Side-chain requirements of a nanobody directed at peptide deformylase

The target was bacterial peptide deformylase, the enzyme that removes the formyl group from the N-terminal methionine of newly made proteins. The site of interest was formed by glycine-containing loops and the neighbouring strands and helices, where hydrophobic side chains lay among charged ones. All structures and binding effects described here were inferred by computation, and none was measured.

Target sequence: MPILPIRTIGDPVLSHRAREVETIDARLDQLIEDMIVTMHEAPGVGLAAPQVGVDLRLFVWDIGDGPDVAINPEIVERTGTWRYEEGCLSVPGYFWPIERPRTVLLRYVTRDGEVAELEGSDLLGRVFQHETDHLDGVLLIERLDEEERREAKQRIARERWLGN

Starting nanobody sequence: EVQLVESGGGLVQPGGSLTLSCAASGSLSIFFKVAWYRQAPGKKRELVAEIFIGGKTKYMDSVKGRFTISRDNAKNSVYLQMNSLRAEDTAVYYCAAAGGLGGGHEYPHWGQGTLVTVSS

Predicted complex (target, then binder):
């Protein structure tokens, strides 16, 4: 099973809205399987298609209960708040505390083409929001306040210069 | 704020066994990864074992086959089973935990440590 290269901050694919999936076919199934393997080997608990260079609205997740996939997802309800230190495979080596809704209701299409809804709280709700942001071209640093975001961008740029 | 508290340290003879426990004050299930580190006198702190939320584990070479890390989310606890202990395993052992969704390498949450002494 191939490990797909994970794209990092600066890659244009991470900064625009991904395209809707129109057809669930064997090519999409293969992409889903490759993404699951990639997520597990990284390791991470979520991975969006733009993070592996594919401009499609899908993500996979596994918070310990086995892998699953959301096709054309939409967050349709949000409740509560939770401040949680987020990291991202596409911004490796960093964590930031980010406040988001604690609980979300995700509406999506399954691999079988059925419409499903799933409520995610805590870690699951965080994964749903984080991965959905990737489909909208939003990295977690864009969720920081203005001063923190500026400092984060400066720190990342400096450290990539030194490490590259 | 999540607090981590280690227990189970003590004096043990070479070849003996100990089980270390790390109890979290909040839900352990929010942590992407948990680890045991150790620091012997005059040495740098070193990673001993890690366990990820999906159950994947990693071990330093010198403890493979002798140490086992496990996590029990229902009890909000992480364990380190240490068998076939050697004098060089003498150290303060620390539990560490990290949130995030992947991609981070550092551990922002640390316990205060528990002393393991392996001596005849």
């Amino acid at each position: 099973m191939p490990i797909l290269p994970i794209r990092t901050i600066g890659d244009p694919v991470l900064s625009h809205r991904a395209r809707e999936v129109e057809t669930i076919d064997a090519r999409l199934d293969q992409l889903i399987e490759d993404m699951i393997v990639t997520m597990h080997e990284a390791p991470g608990v979520g991975l969006a298609a733009p993070q592996v260079g594919v401009d499609l609205r899908l993500f996979v997740w596994d918070i310990g209960d086995g892998p699953d996939v959301a096709i054309n997802p939409e967050i349709v309800e949000r409740t509560g708040t939770w401040r949680y230190e987020e990291g991202c495979l596409s911004v490796p080596g960093y964590f930031w505390p980010i406040e988001r809704p604690r609980t979300v209701l995700l509406r999506y299409v399954t691999r079988d083409g059925e419409v499903a809804e799933l409520e995610g709280s805590d870690l699951l709700g965080r994964v749903f929001q984080h991965e959905t942001d990737h489909l909208d071209g939003v990295l977690l640093i864009e969720r920081l306040d203005e001063e923190e975001r500026r400092e984060a961008k400066q720190r990342i740029a400096r450290e990539r210069w030194l490490g590259n | 704020e999540v607090q981590l508290v280690e227990s189970g340290g003590g004096l043990v003879q070479p070849g003996g066994s100990l089980t270390l426990s790390c109890a979290a004050s909040g839900s352990l299930s929010i942590f992407f990864k948990v680890a045991w580190y150790r620091q012997a006198p005059g040495k740098k702190r070193e990673l001993v074992a890690e366990i990820f939320i999906g159950g994947k584990t990693k071990y330093m070479d010198s403890v493979k086959g002798r140490f086992t890390i496990s996590r029990d989310n229902a009890k909000n606890s992480v364990y380190l089973q240490m068998n076939s202990l050697r004098a060089e395993d003498t150290a303060v052992y620390y539990c560490a935990a990290a949130g995030g969704l992947g991609g981070g390498h550092e551990y922002p949450h640390w316990g205060q440590g528990t002393l393991v002494t392996v001596s005849s």

Residues were numbered sequentially along each chain, without an antibody numbering scheme. The nanobody engaged the site through all three complementarity-determining regions (CDRs). In CDR1, its Ile30 rested on target Trp82 and formed a backbone hydrogen bond to Tyr84, while CDR2 lay beside target Glu41 and Pro43 and CDR3 ran along Glu85 and Cys88. Each step introduced several replacements into the best nanobody so far, termed the template, and was judged against it.

The first step was Phe52→Val/Leu101→Lys/Gly104→Leu. Phe52, in CDR2, lay against target Pro43. In CDR3, Leu101 nestled among target Val45, Arg126, Val127 and His130, with a main-chain hydrogen bond to Val45, and Gly104 grazed target Gly93, Tyr94 and Phe95. Under these replacements, predicted binding was far worse. No reliable binding mode emerged, although placing a charge where leucine had made largely nonpolar contacts was a plausible cause.

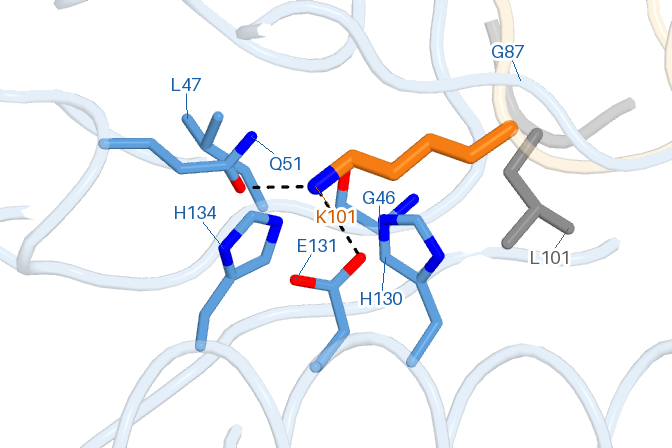
Leu101→Lys is shown with the old side chain in gray, the new one in orange and target residues, including Gln51, His130 and Glu131, in blue. In every panel, a dashed line is a polar contact in that particular model; some don't hold up in repeat predictions, and the text doesn't count them.

Phe52→Asn/Gly54→Ala altered only CDR2, where Phe52 covered target Pro43 and Gly54 brushed target Gly64. Predicted affinity was diminished versus the template. The variant could not be placed with confidence, but a small polar amide would probably cover a proline ring less well than an aromatic side chain.

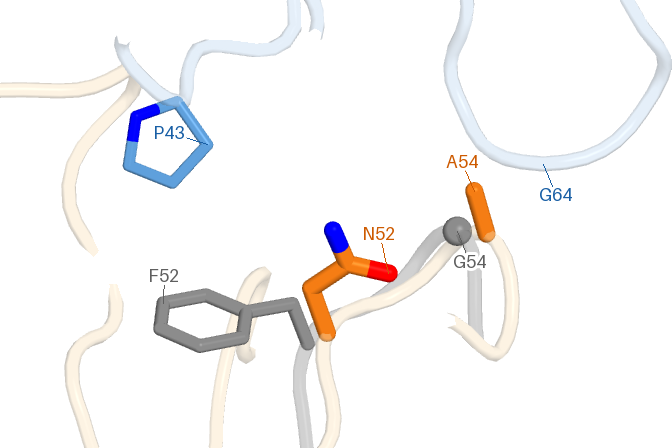
Phe52→Asn and Gly54→Ala are shown with target Pro43 and Gly64.

In Ile53→Thr/Leu101→Arg, the CDR2 isoleucine had lightly touched target Val45, Ile63, Gly64 and Leu123, and the leucine had occupied the pocket between Val45 and His130. The pair was predicted to render the nanobody far less potent at binding. Its position was uncertain, and arginine, like lysine, may have been too long and too polar for that pocket.

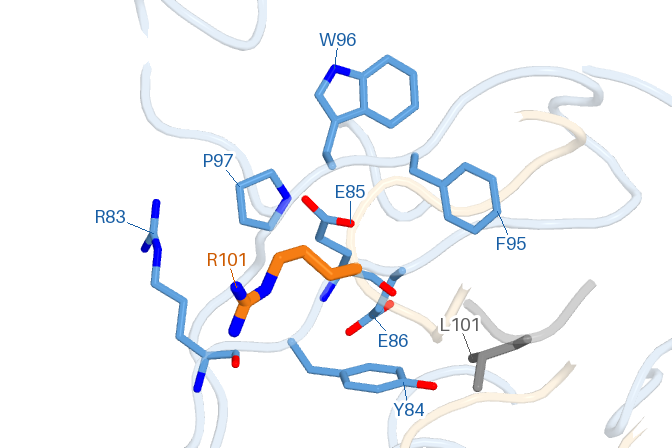
Leu101→Arg is shown with the variant laid onto the template's pose, near target Tyr84, Glu85, Glu86 and Phe95.

Gly100→Asn/Gly102→Leu/His105→Tyr fell within CDR3. The backbone of Gly100 was hydrogen-bonded to target Tyr84 and Glu85, that of Gly102 to target Cys88, and His105 leaned on target Gly93. With these replacements, modelled binding was much weaker and no dependable complex was obtained. Adding side chains to a loop that approached the target through its main chain may have obstructed that approach.

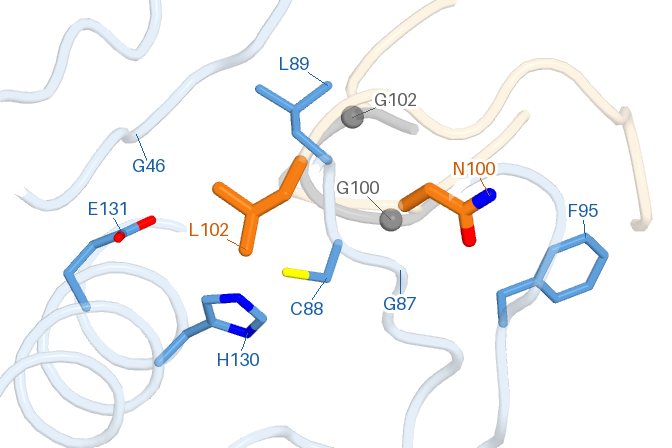
Gly102→Leu and Gly100→Asn are shown near target Gly87, Cys88, Leu89 and His130.

Phe52→Tyr/Leu101→Asp added a hydroxyl to the ring over target Pro43 and put an acid in place of the leucine beside target Val45 and Arg126. Computed affinity fell far below that of the template, and the binding mode was unresolved. The nearby arginine apparently could not compensate for lost hydrophobic packing and the cost of stripping water from a carboxylate.

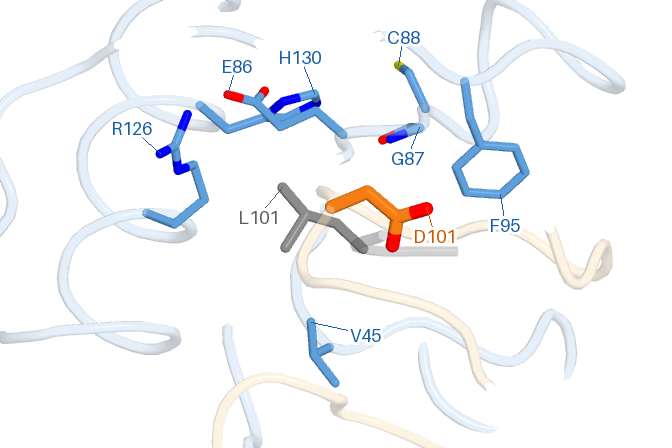
Leu101→Asp is shown near target Val45, Glu86, Arg126 and His130.

Phe32→Lys/Leu101→Val/Gly104→Leu involved the CDR1 ring that lay across target Pro43, Gly44 and Val45, the pocket leucine, and the glycine bordering target Phe95. The combination was expected to make the nanobody a much less potent binder. No trustworthy structure resulted. Valine may have been too short for the pocket, although either accompanying replacement could also have caused the loss.

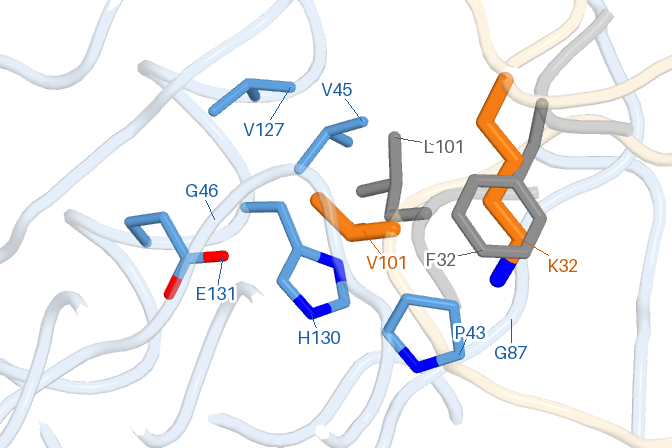
Leu101→Val and Phe32→Lys are shown near target Pro43, Val45, Val127 and His130.

The starting design was still the template for Phe32→Leu/Gly54→Ala/Gly102→His. Phe32 had covered target Pro43 to Val45, Gly54 had skimmed target Gly64, and Gly102 had shared a main-chain hydrogen bond with target Cys88. Under these replacements, predicted binding was better, and the variant became the template.

His102 packed against target Gly44, Gly46, Cys88 and Leu89 and hydrogen-bonded to Glu131 and the Gly46 backbone. Leu32 met target Val45 and Leu123, while Ala54 made only marginal contact. Leu101 traded its hold on target Val45 for contacts with Glu85 and Glu86, and Gly103 lost its bond to target Gly93. An imidazole can both fill space and form hydrogen bonds, which may have suited this partly polar recess better than the leucine tried earlier, but its contribution was not isolated.

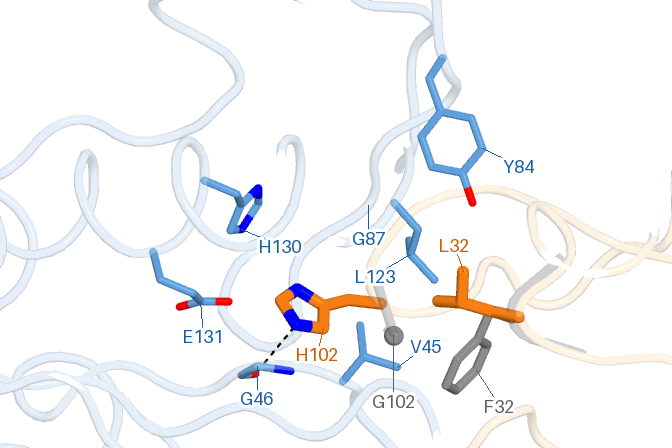
Gly102→His and Phe32→Leu are shown near target Val45, Gly46, Leu123 and Glu131.

Ser29→Gly/Leu32→Phe/Gly100→Pro was made in the new template. There, Ser29 of CDR1 just reached target Leu123, Leu32 sat on target Val45 and Leu123, and Gly100 lightly touched target Tyr84 and Glu85. Predicted affinity was greatly diminished, with no convincing placement of the nanobody. Proline restricts the backbone and lacks an amide hydrogen, so it may have distorted CDR3.

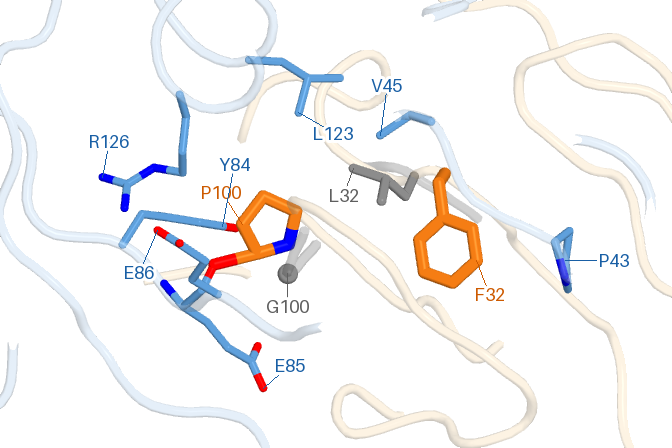
Gly100→Pro and Leu32→Phe are shown near target Val45, Tyr84, Glu85 and Leu123.

Gly100→Met/Gly104→Leu gave hydrophobic side chains to the glycine bordering target Tyr84 and Glu85 and the one bordering Phe95. This was predicted to leave the nanobody far less potent at binding. The complex was poorly defined, and the loop may have needed the small size or conformational freedom of one or both glycines.

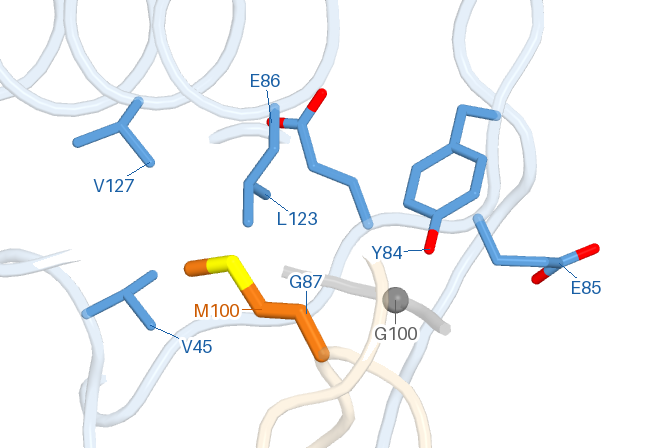
Gly100→Met is shown near target Val45, Tyr84, Glu85 and Leu123.

Phe52→Val/Leu101→Tyr shrank the residue on target Pro43 and enlarged the leucine, which now lay against target Glu86, Arg126, Val127 and His130 and made main-chain bonds to Glu85 and Gly87. Under this pair, modelled binding was worse. Tyr101 kept that packing, extended it to target Val45 and Gly87 and hydrogen-bonded to Glu131, while Val52 still touched target Pro43. However, the nanobody shifted, the main-chain bond to Glu85 disappeared, and Leu32 slid from target Val45 and Leu123 to Pro43 and Gly44. The larger ring may have fitted only at the expense of its surroundings.

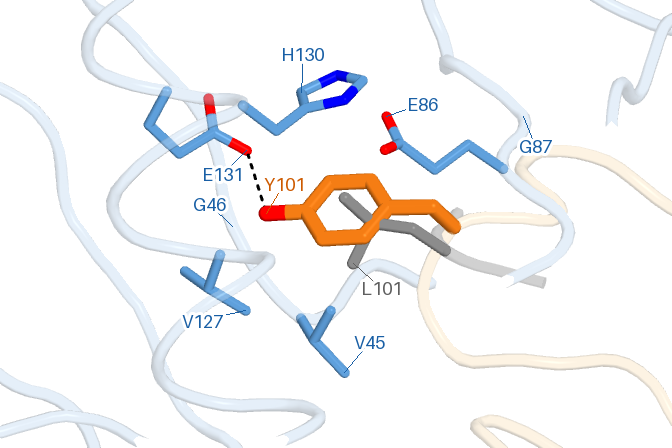
Leu101→Tyr is shown near target Val45, Glu86, His130 and Glu131.

In Lys56→Val/His105→Met, the CDR2 lysine had formed a salt bridge with target Glu41 and a hydrogen bond to its backbone, whereas His105 no longer had a consistent partner. Predicted affinity improved greatly over the template, and both replacements were carried forward.

Met105 settled against target Glu85 and Phe95, while Val56 made no lasting contact. Leu101 regained its packing and main-chain bond with target Val45, giving up its bonds to Glu85 and Gly87, and His102 added contact with target Gly87. A flexible nonpolar side chain plausibly suited the Phe95 ring, and the salt bridge may have been worth little, as is common where water competes for the charges. The shares of the two replacements could not be separated.

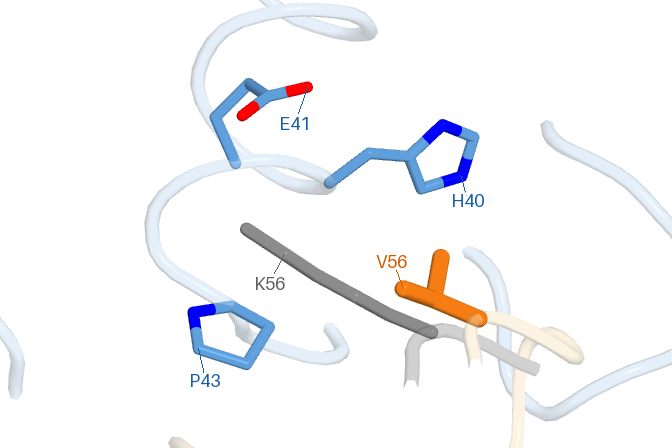
Lys56→Val is shown with target His40, Glu41 and Pro43.

Phe52→Pro/Gly100→Tyr/Gly103→Ser followed. In the updated template, Phe52 rested on target Pro43, and the backbones of Gly100 and Gly103 were hydrogen-bonded to target Tyr84 and Pro43, respectively. These replacements were computed to render binding far less potent. The nanobody moved, neither Tyr100 nor Ser103 kept its predecessor's bond, and Leu101 and His102 lost theirs to target Val45 and Cys88. Pro52 still met target Pro43, and CDR2 gained contacts with Glu41 and Asp62, but these apparently did not offset the disturbance of CDR3.

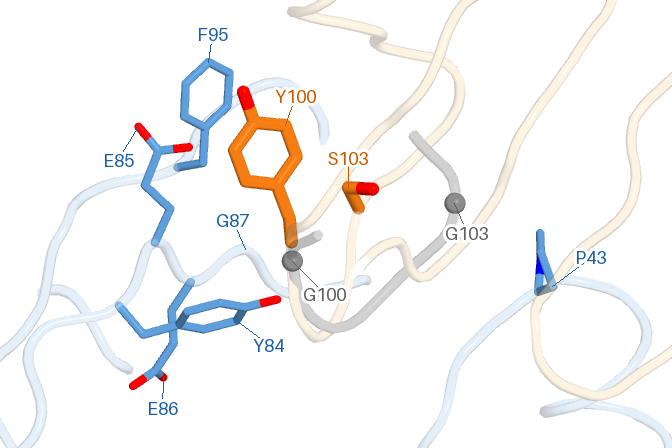
Gly100→Tyr and Gly103→Ser are shown near target Pro43, Tyr84, Glu85 and Gly87.

Leu32→Phe/His102→Gly restored two starting residues. Leu32 had been in contact with target Gly44 and Val45, and His102 with target Gly87, Cys88, Leu89 and Phe95, including a hydrogen bond to the Cys88 backbone. Under this reversion, predicted binding was far worse. Phe32 resumed its original contacts, but Gly102 only skirted the recess, and the Gly103 bond switched from target Pro43 to Gly93. This suggested the missing histidine as the main cause, although positions 32 and 102 had again changed together.

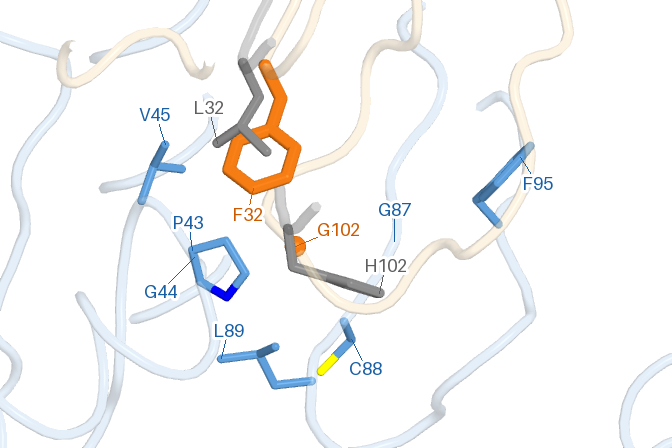
His102→Gly and Leu32→Phe are shown near target Val45, Cys88, Leu89 and Phe95.

Leu32→Lys/Gly100→Arg introduced positive charges in place of the leucine on target Gly44 and Val45 and the glycine bonded to target Tyr84. Modelled affinity dropped sharply relative to the template, and no credible orientation was found. Any attraction to target Glu85 and Glu86 was probably outweighed by crowding at position 100 or by charge against a nonpolar patch at 32.

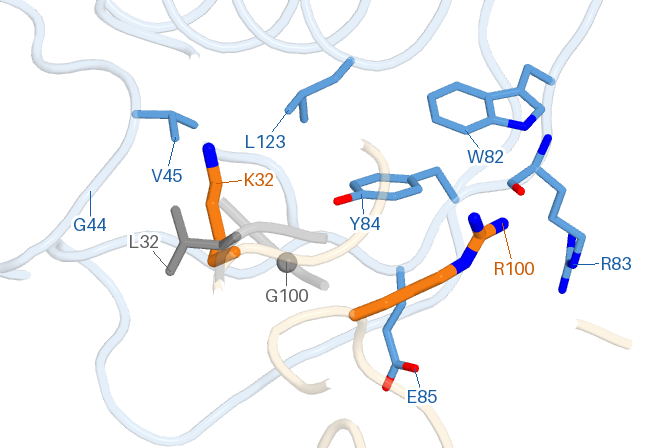
Leu32→Lys and Gly100→Arg are shown with the variant laid onto the template's pose, near target Val45, Trp82, Tyr84 and Glu85.

Ile53→Tyr/Leu101→Tyr/Met105→Glu changed the isoleucine now resting on target Ile63, the pocket leucine, and the methionine against target Glu85 and Phe95. The set was predicted to make the nanobody much less potent at binding. Its contacts could not be assigned reliably, but the tyrosines may have been too bulky, and Glu105 may have been repelled by target Glu85.

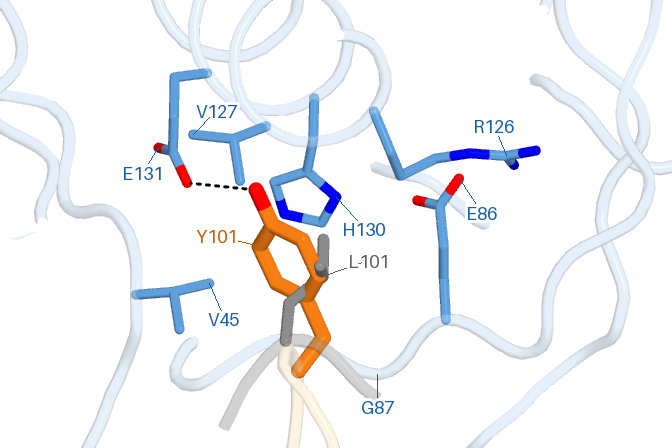
Leu101→Tyr is shown near target Val45, Arg126, Val127 and His130.

Leu32→Phe/Gly100→Ala/Leu101→Tyr enlarged the residues that had contacted, respectively, target Gly44 and Val45, Tyr84, and the pocket beside His130. With these replacements, computed binding was far weaker and the arrangement of the complex uncertain. Even a methyl group may have been unwelcome at position 100, although both other replacements had already appeared in unfavourable combinations.

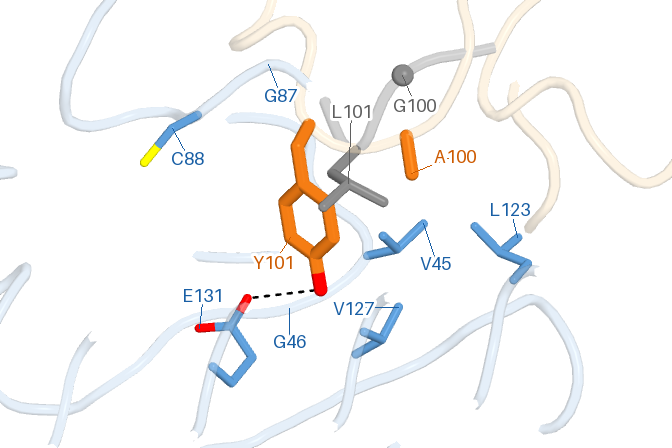
Leu101→Tyr and Gly100→Ala are shown near target Val45, Gly87, Val127 and Glu131.

In Ala54→Ile/Gly100→His, the alanine had made glancing contact with target His40, Asp62 and Gly64, and the glycine backbone had bonded to target Tyr84. Expected affinity was much diminished versus the template, which was retained. No well-defined complex was available to explain the loss, but it matched the outcome of every other variant lacking Gly100.

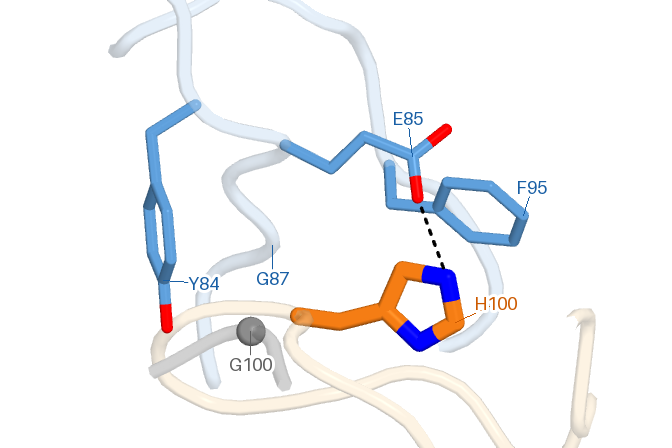
Gly100→His is shown with target Tyr84, Glu85, Gly87 and Phe95.

The best design overall therefore carried Phe32→Leu/Gly54→Ala/Lys56→Val/Gly102→His/His105→Met. It was predicted to bind far better than the starting nanobody, and its interface was modelled with confidence.

Final nanobody sequence: EVQLVESGGGLVQPGGSLTLSCAASGSLSIFLKVAWYRQAPGKKRELVAEIFIAGVTKYMDSVKGRFTISRDNAKNSVYLQMNSLRAEDTAVYYCAAAGGLHGGMEYPHWGQGTLVTVSS

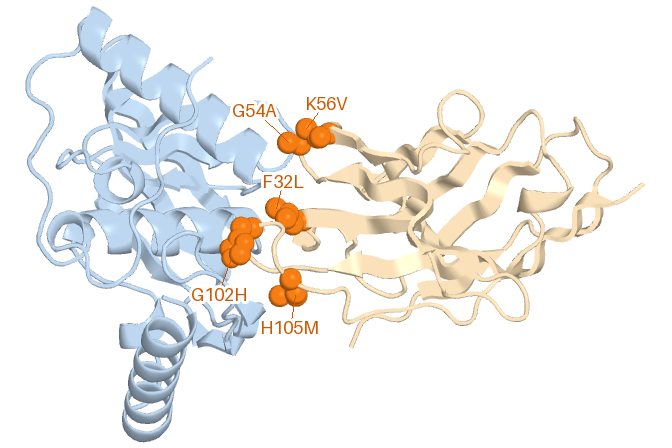
The whole final complex is shown with the target in pale blue, the nanobody in pale orange and the side chains that differ from the start as orange spheres.

Taken together, the predictions favoured an interface carried mainly by CDR3, although no replacement was tested alone. They preferred glycine at 100, with its backbone bonded to target Tyr84, and a medium-sized aliphatic side chain, leucine, at 101 against target Val45, Glu86, Arg126 and His130. At 102 they favoured histidine, a ring able both to pack and to hydrogen-bond beside target Cys88, and at 105 a flexible nonpolar methionine against target Glu85 and Phe95. Gly103 supplied a main-chain bond to target Pro43. Hydrophobic nanobody residues provided the surrounding support: Ile30 on target Trp82 and Tyr84, Leu32 on Gly44 and Val45, Phe52 on Pro43, and Ile53 on Ile63.

The predictions disfavoured combinations that put any tested side chain at nanobody position 100, leucine at 104, a charged, shorter or aromatic residue at 101, lysine at 32 or glutamate at 105, as well as those that replaced Phe52. The salt bridge to target Glu41 was dispensable. What they favoured was a glycine-rich loop free to hydrogen-bond through its backbone, with closely fitting, largely uncharged side chains filling the spaces beside it.